Student: The target is a bacterial copper chaperone: MTITLTVNGMNCGHCTQTITKAIMAIDAKATVETDIPSKTVKVSTEVDREKISAAVVDAGYDVLSIV

The starting minibinder is: SLEAIIERAENPEELMDAMEEAIEILRHAAHRARHDRRKLREVVREYERLIRALERLAEQYEELDAEMHIVVESQVGRARRLRNRAEEWVEENQ

Backbone model:
């Protein structure tokens, strides 16, 4: 299942690494693709979308939308 | 001190690691103090100190290294968001 989050505050490569690590801590099998220009994080995971979103928020970023 | 962790960094990669470590220390402290209003207020004050140190660092890079300026400014924003969440928890614990 692929979830796409729109994330505010993801402005640099370090930010994308922090977000990726936060998601993989919830699901080590997840694949994460980030794109700074579009502010999107695409996650392939079996974990509930609410838990993925919470992990990103807990890392210090805003989740503007989830699709 | 968290400022000392940041000050020990000798290159951009060490600085990025130091900022991440400093923020993680406070994030974990906030979670440990989740239901203790007094300790949460201490964490909020520590975030404010870190934010001011990061803002000064960002100013130093503004004309010296545009990429590092963006990185440090991003961490200022992240620290502010986490500080704000800790403040919300203080209010929730009333």
């Amino acid at each position: 299942m692929t979830i796409t989050l729109t994330v505010n505050g993801m402005n640099c490569g370090h930010c994308t690494q922090t977000i990726t690590k936060a998601i993989m801590a919830i699901d080590a099998k997840a694949t994460v693709e980030t794109d700074i220009p579009s502010k999107t994080v695409k996650v392939s995971t079996e974990v509930d979308r609410e838990k993925i979103s919470a992990a990103v928020v807990d890392a210090g970023y805003d989740v503007l939308s989830i699709v | 001190s968290l400022e000392a962790i940041i000050e020990r960094a000798e290159n951009p990669e060490e600085l990025m690691d130091a900022m991440e470590e400093a923020i993680e220390i406070l994030r974990h402290a906030a979670h440990r103090a989740r239901h203790d209003r007094r300790k949460l207020r201490e964490v909020v004050r520590e975030y404010e100190r870190l934010i001011r140190a990061l803002e000064r660092l960002a100013e130093q890079y503004e004309e010296l290294d545009a990429e590092m300026h963006i990185v440090v400014e991003s961490q200022v924003g992240r620290a502010r968001r986490l500080r704000n969440r800790a403040e919300e928890w203080v209010e929730e614990n009333q």

Tutor: Every structure and outcome here is a model's prediction, and none has been measured.

Student: What does M16L+Q75E do to the binder?

Tutor: Binder Met16 rests against target His14, while Gln75 grazes target His14, Cys15 and Tyr61. The variant scores above the start and becomes the working design. Leu16, Glu75 and binder Val71 all meet His14, although binder Glu20 loses its hydrogen bond there. A closer fit around that ring may help, but neither swap is tested alone.

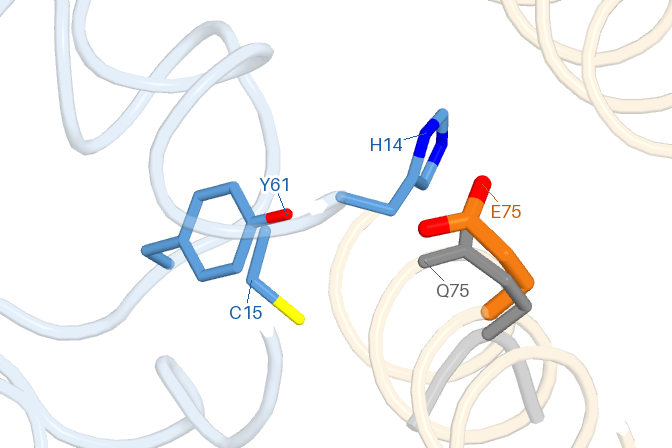
Q75E beside target His14, Cys15 and Tyr61, with the old side chain gray, the new one orange and target residues blue. Throughout, dashed lines are the polar contacts of just the one model drawn; the text goes by what most predictions agree on, which may be fewer bonds.

Student: And S74P+E75A+R81Q+L82V?

Tutor: Ser74 skims target Asn11, Cys12 and Cys15, and Glu75 meets His14. Arg81 and Leu82 lie against target Gly60, with Arg81 hydrogen-bonding to its backbone. This scores far below the working design, and the model cannot place it reliably. Proline may disrupt the fourth helix, and shorter side chains may not reach Gly60.

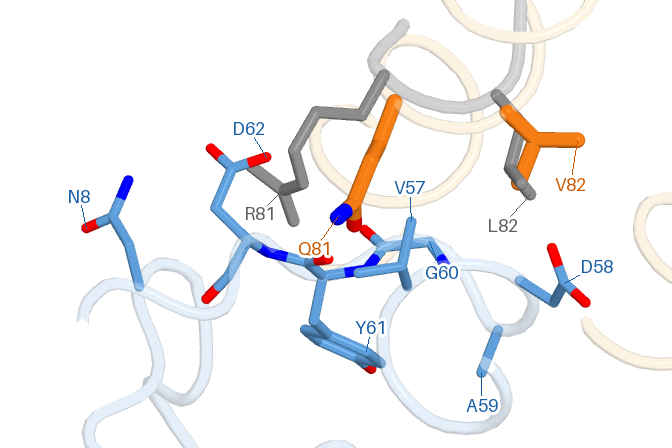
R81Q+L82V, overlaid on the earlier pose, near target Gly60 and Tyr61.

Student: What about R27W+E75R+R78Q+R81W?

Tutor: Arg27 grazes target Asp58, Glu75 contacts His14, and Arg78 and Arg81 hydrogen-bond to the target backbone at Ala59 and Gly60. By the model, the variant is far less likely to bind, with no dependable placement. Arginine suits exposed backbone carbonyls because it is long and donates hydrogen bonds, so losing both could be costly.

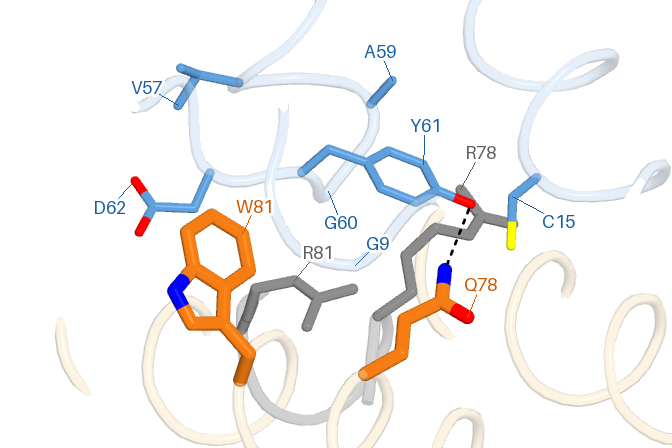
R78Q+R81W near target Ala59, Gly60 and Tyr61.

Student: How does I5L+L16E+H28E+V71A fare?

Tutor: Leu16 and Val71 touch target His14, and Val71 also covers target Cys12. Ile5 and His28 have no steady partner on the target. It scores below the working design. Glu16 and Ala71 keep only faint contact, suggesting lost nonpolar packing, even though binder Glu20 now reaches His14 and binder Ile70 reaches target Asn11.

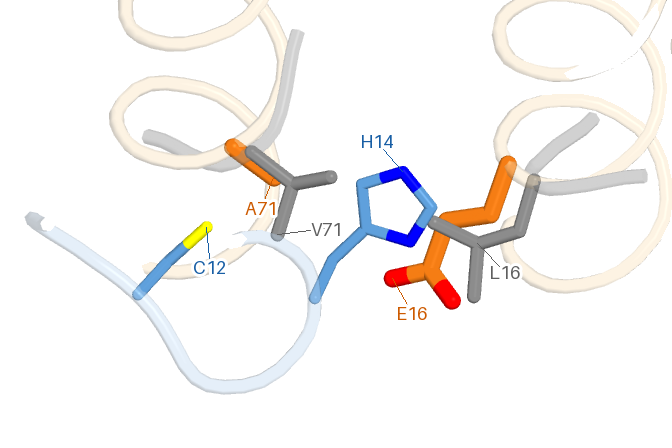
L16E+V71A beside target Cys12 and His14.

Student: What happens with H31N+R32A?

Tutor: His31 brushes target Asp58, and Arg32 makes no lasting contact. The variant scores about level with the working design and is not kept. Neither new residue engages the target steadily, so these positions seem tolerant.

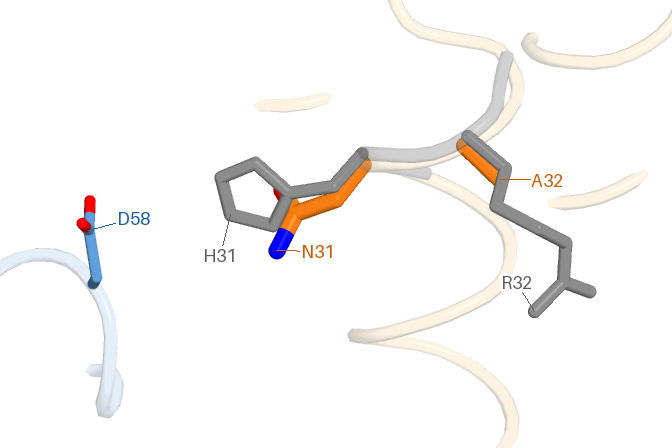
H31N+R32A with target Asp58.

Student: And I5R+I70H?

Tutor: Ile5 is off the interface, while Ile70 skims target Asn11 and Cys12. The score is essentially unchanged, so the working design stays. His70 settles against Asn11 and hydrogen-bonds to its backbone. That bond may add little, or Arg5 may offset it.

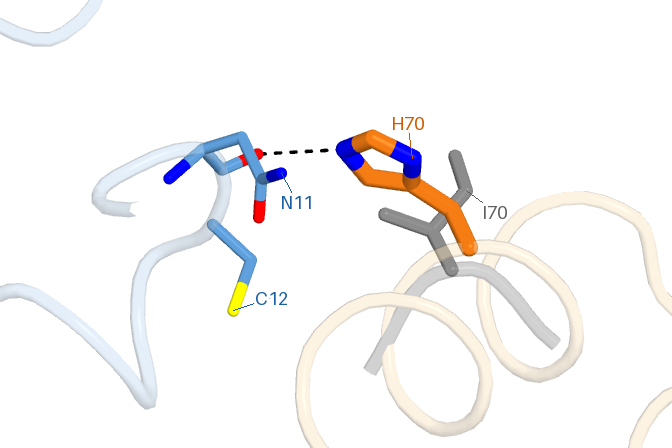
I70H beside target Asn11 and Cys12.

Student: What comes of E75V+R78V+R81K+R85K?

Tutor: Glu75 meets target His14, Arg78 and Arg81 hold the target's Ala59 and Gly60, and Arg85 touches target Val57 and forms a salt bridge with Asp62. This scores far below the working design, leaving no trustworthy complex. Lysine keeps the charge but lacks arginine's flat, branched head, which may matter, though the two valines could equally be responsible.

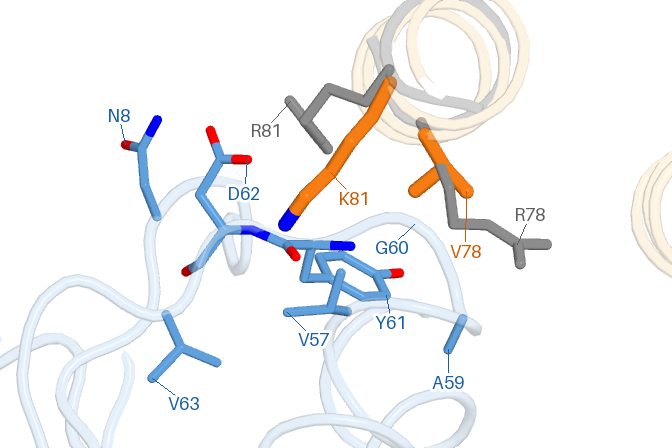
R78V+R81K, overlaid on the earlier pose, near target Ala59, Gly60 and Tyr61.

Student: How about E75N+R81N+L82V?

Tutor: These replace a contact with target His14 and the two neighbours pressing on target Gly60. Binding is far less likely, by the model, and the binder's placement is uncertain. Binder Arg78 is still present, so it apparently cannot make up for these losses.

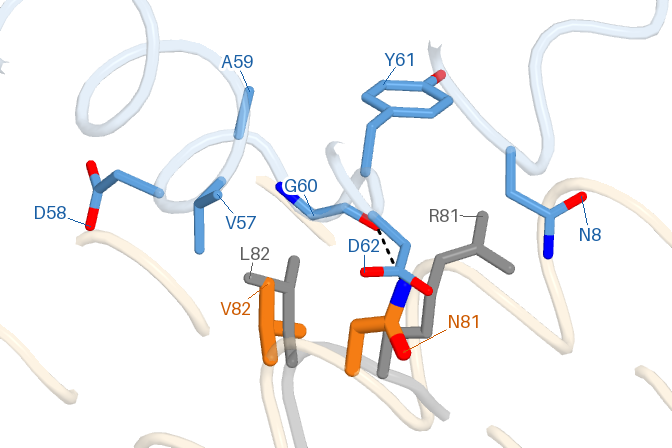
R81N+L82V near target Gly60 and Tyr61.

Student: What does V71L+E75R do?

Tutor: Val71 sits against target Cys12 and His14, and Glu75 against His14. The pair scores far below the working design. Leu71 shifts to target Asn11, Arg75 makes only glancing contacts, and binder Leu16 and Arg81 lose their packing, while binder Asp17 picks up His14. The larger side chains may push the binder out of position.

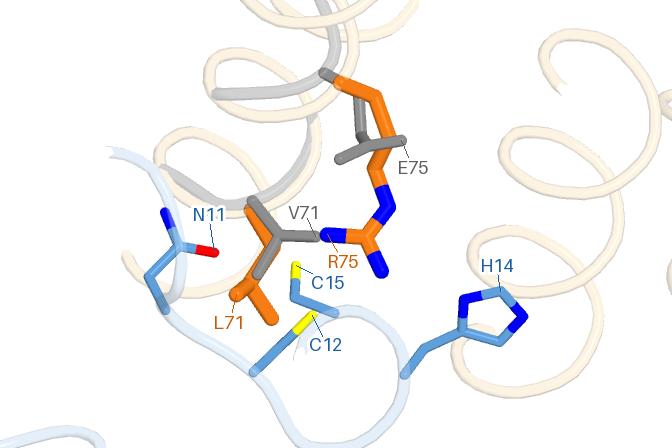
V71L+E75R, with the old binder overlaid on the new pose, beside target Asn11, Cys12, His14 and Cys15.

Student: And E13Q+E20D+H31N+E75Q?

Tutor: Glu13 has no steady contact, Glu20 grazes target His14, His31 brushes target Asp58, and Glu75 lies against His14. By the model, this variant is more likely to bind, and it becomes the working design. Asp20 contacts His14 and hydrogen-bonds to it, while the restored Gln75 and binder Val71 ease away from it. Gln13 and Asn31 hold nothing steadily. The shorter acid may be better placed for the ring, though no variant isolates it.

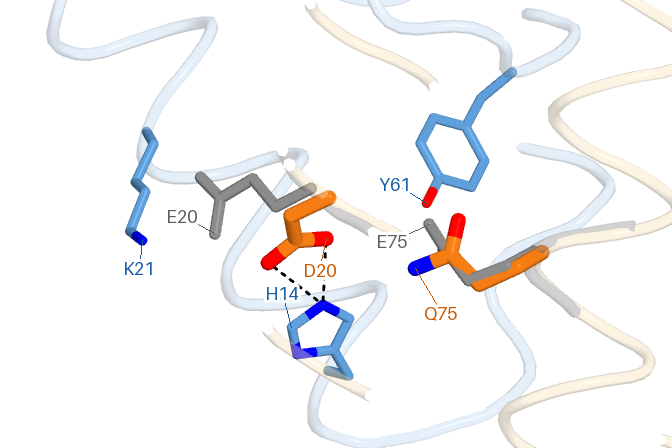
E20D+E75Q with target His14, Lys21 and Tyr61.

Student: What about L16R+A66P+V71Y+Q75E?

Tutor: Leu16 covers target His14, Val71 covers target Cys12, Gln75 skims His14, and Ala66 is off the interface. It scores far below the working design. Arg16 loses contact, Tyr71 moves onto His14, and Glu75 merely brushes target Tyr61. Losing two compact nonpolar contacts probably hurts, and Pro66 may strain its helix.

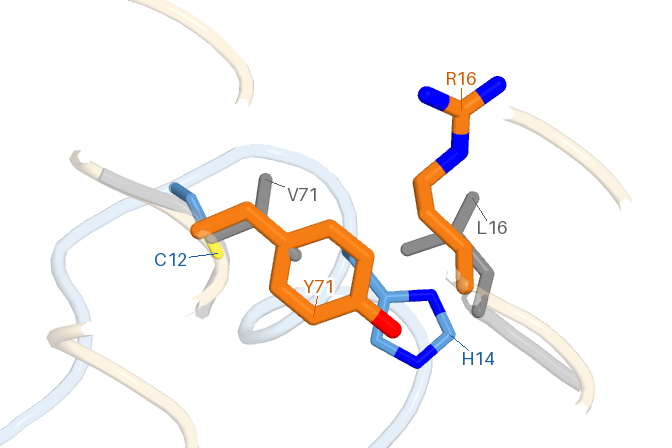
L16R+V71Y beside target Cys12 and His14.

Student: How does R27H+R81A+L82M+R85L do?

Tutor: Arg27 grazes target Asp58, while Arg81 and Leu82 hold target Gly60. Arg85 lies over target Val57 and Asp58, forming a salt bridge with the latter. The model finds this far less likely to bind and settles on no reliable arrangement. Removing three arginines near an acidic patch plausibly costs both charge attraction and hydrogen bonds.

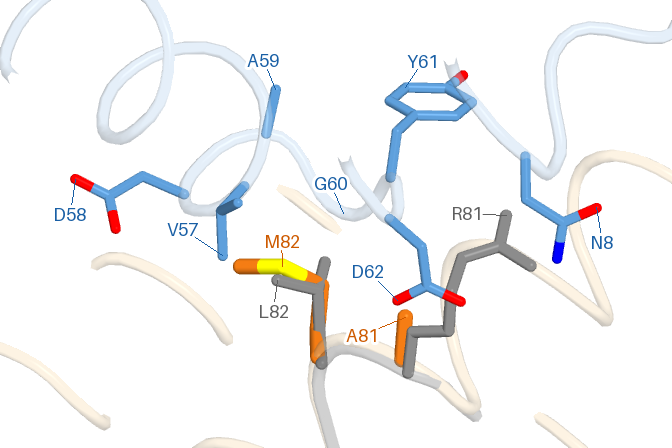
R81A+L82M, overlaid on the earlier pose, near target Asp58, Gly60 and Tyr61.

Student: And L16F+V71T+R78D+R81A?

Tutor: Leu16 and Val71 meet target His14 and Cys12, and both arginines bond to the target backbone while lying over Gly60 and Tyr61. The result scores far below the working design, with no credible placement. Aspartate cannot donate arginine's hydrogen bonds and alanine is too short to reach, which may explain it.

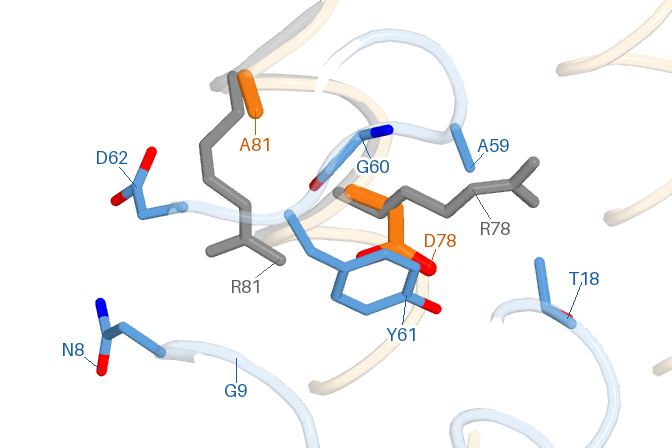
R78D+R81A, overlaid on the earlier pose, near target Ala59, Gly60 and Tyr61.

Student: What happens with I70N+V71T+R78Y+R81V?

Tutor: Ile70 skims target Asn11 and Cys12, Val71 covers Cys12, and the arginines grip the target's Ala59 to Tyr61 stretch. This one is far less likely to bind, by the model, and its contacts cannot be trusted. Aromatic or branched bulk seems a poor substitute for those arginines, though the other swaps may contribute.

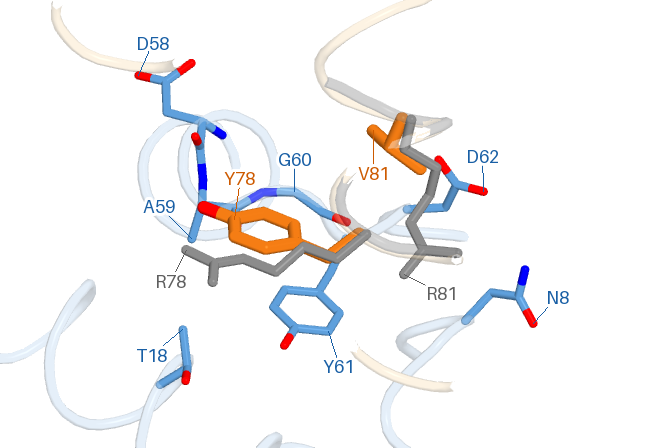
R78Y+R81V, overlaid on the earlier pose, near target Ala59, Gly60 and Tyr61.

Student: How about E14Q+L57V+I70H?

Tutor: Binder Glu14 and Leu57 have no steady target contact, and Ile70 only brushes target Asn11 and Cys12. The variant scores above the working design and replaces it. His70 rests on Asn11 and bonds to its backbone, and binder Ser74 adds a hydrogen bond to Asn11, while binder Asp20 loses its packing against target His14. Polar partners for Asn11 may help, but I70H brought no gain alongside I5R, so the other swaps or the changed background may matter.

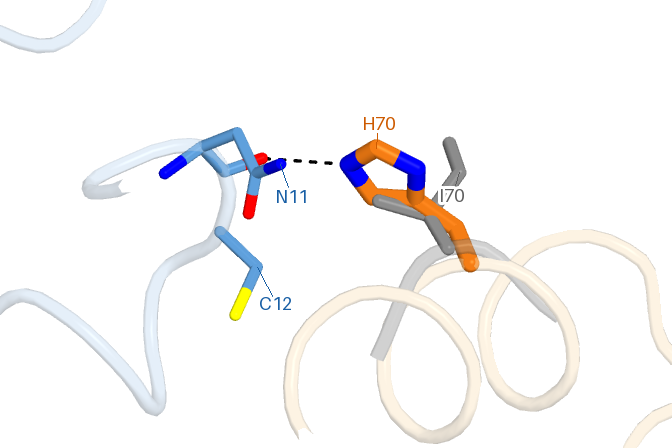
I70H with target Asn11 and Cys12.

Student: And P12H+L16K?

Tutor: Pro12 makes no lasting contact, and Leu16 leans on target His14. This scores far below the working design. Lys16 still meets His14, and binder His70 gains target Cys12, so the contacts do not explain the drop. Added charge beside His14, or losing proline near the helix start, might.

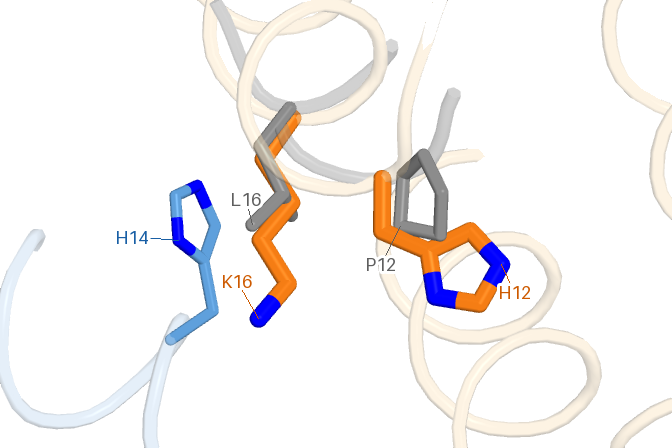
P12H+L16K with target His14.

Student: Which design comes out best?

Tutor: The one carrying E13Q+E14Q+M16L+E20D+H31N+L57V+I70H, which scores far above the start and has a confidently predicted interface: SLEAIIERAENPQQLLDAMDEAIEILRHAANRARHDRRKLREVVREYERLIRALERVAEQYEELDAEMHHVVESQVGRARRLRNRAEEWVEENQ

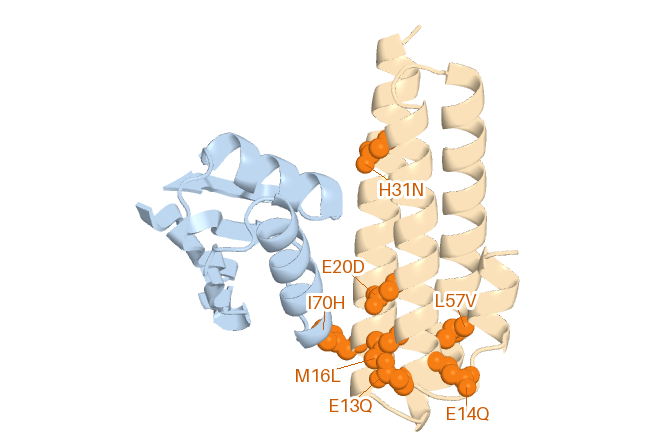
The final complex, with the target pale blue, the binder pale orange and side chains that differ from the start as orange spheres.

Student: So what does this target want from a binder?

Tutor: The predictions favor arginines at binder positions 78 and 81, bonding to the backbone of target Ala59 and Gly60, supported by Leu82 on Gly60 and Arg85 on target Val57. Every variant replacing Arg81 scores far lower, though always with other swaps alongside. In the final complex, binder Arg27 and Asn31 also engage target Asp58.

Across the site, they favor compact nonpolar side chains, Leu16 on target His14 and Val71 on target Cys12, with hydrogen-bonding partners nearby: Asp20 for His14, and His70 and Ser74 for target Asn11. With the same caution about combined swaps, they disfavor charge at binder position 16, resizing Val71, arginine at 75, proline in the fourth helix and stripping away the interface arginines.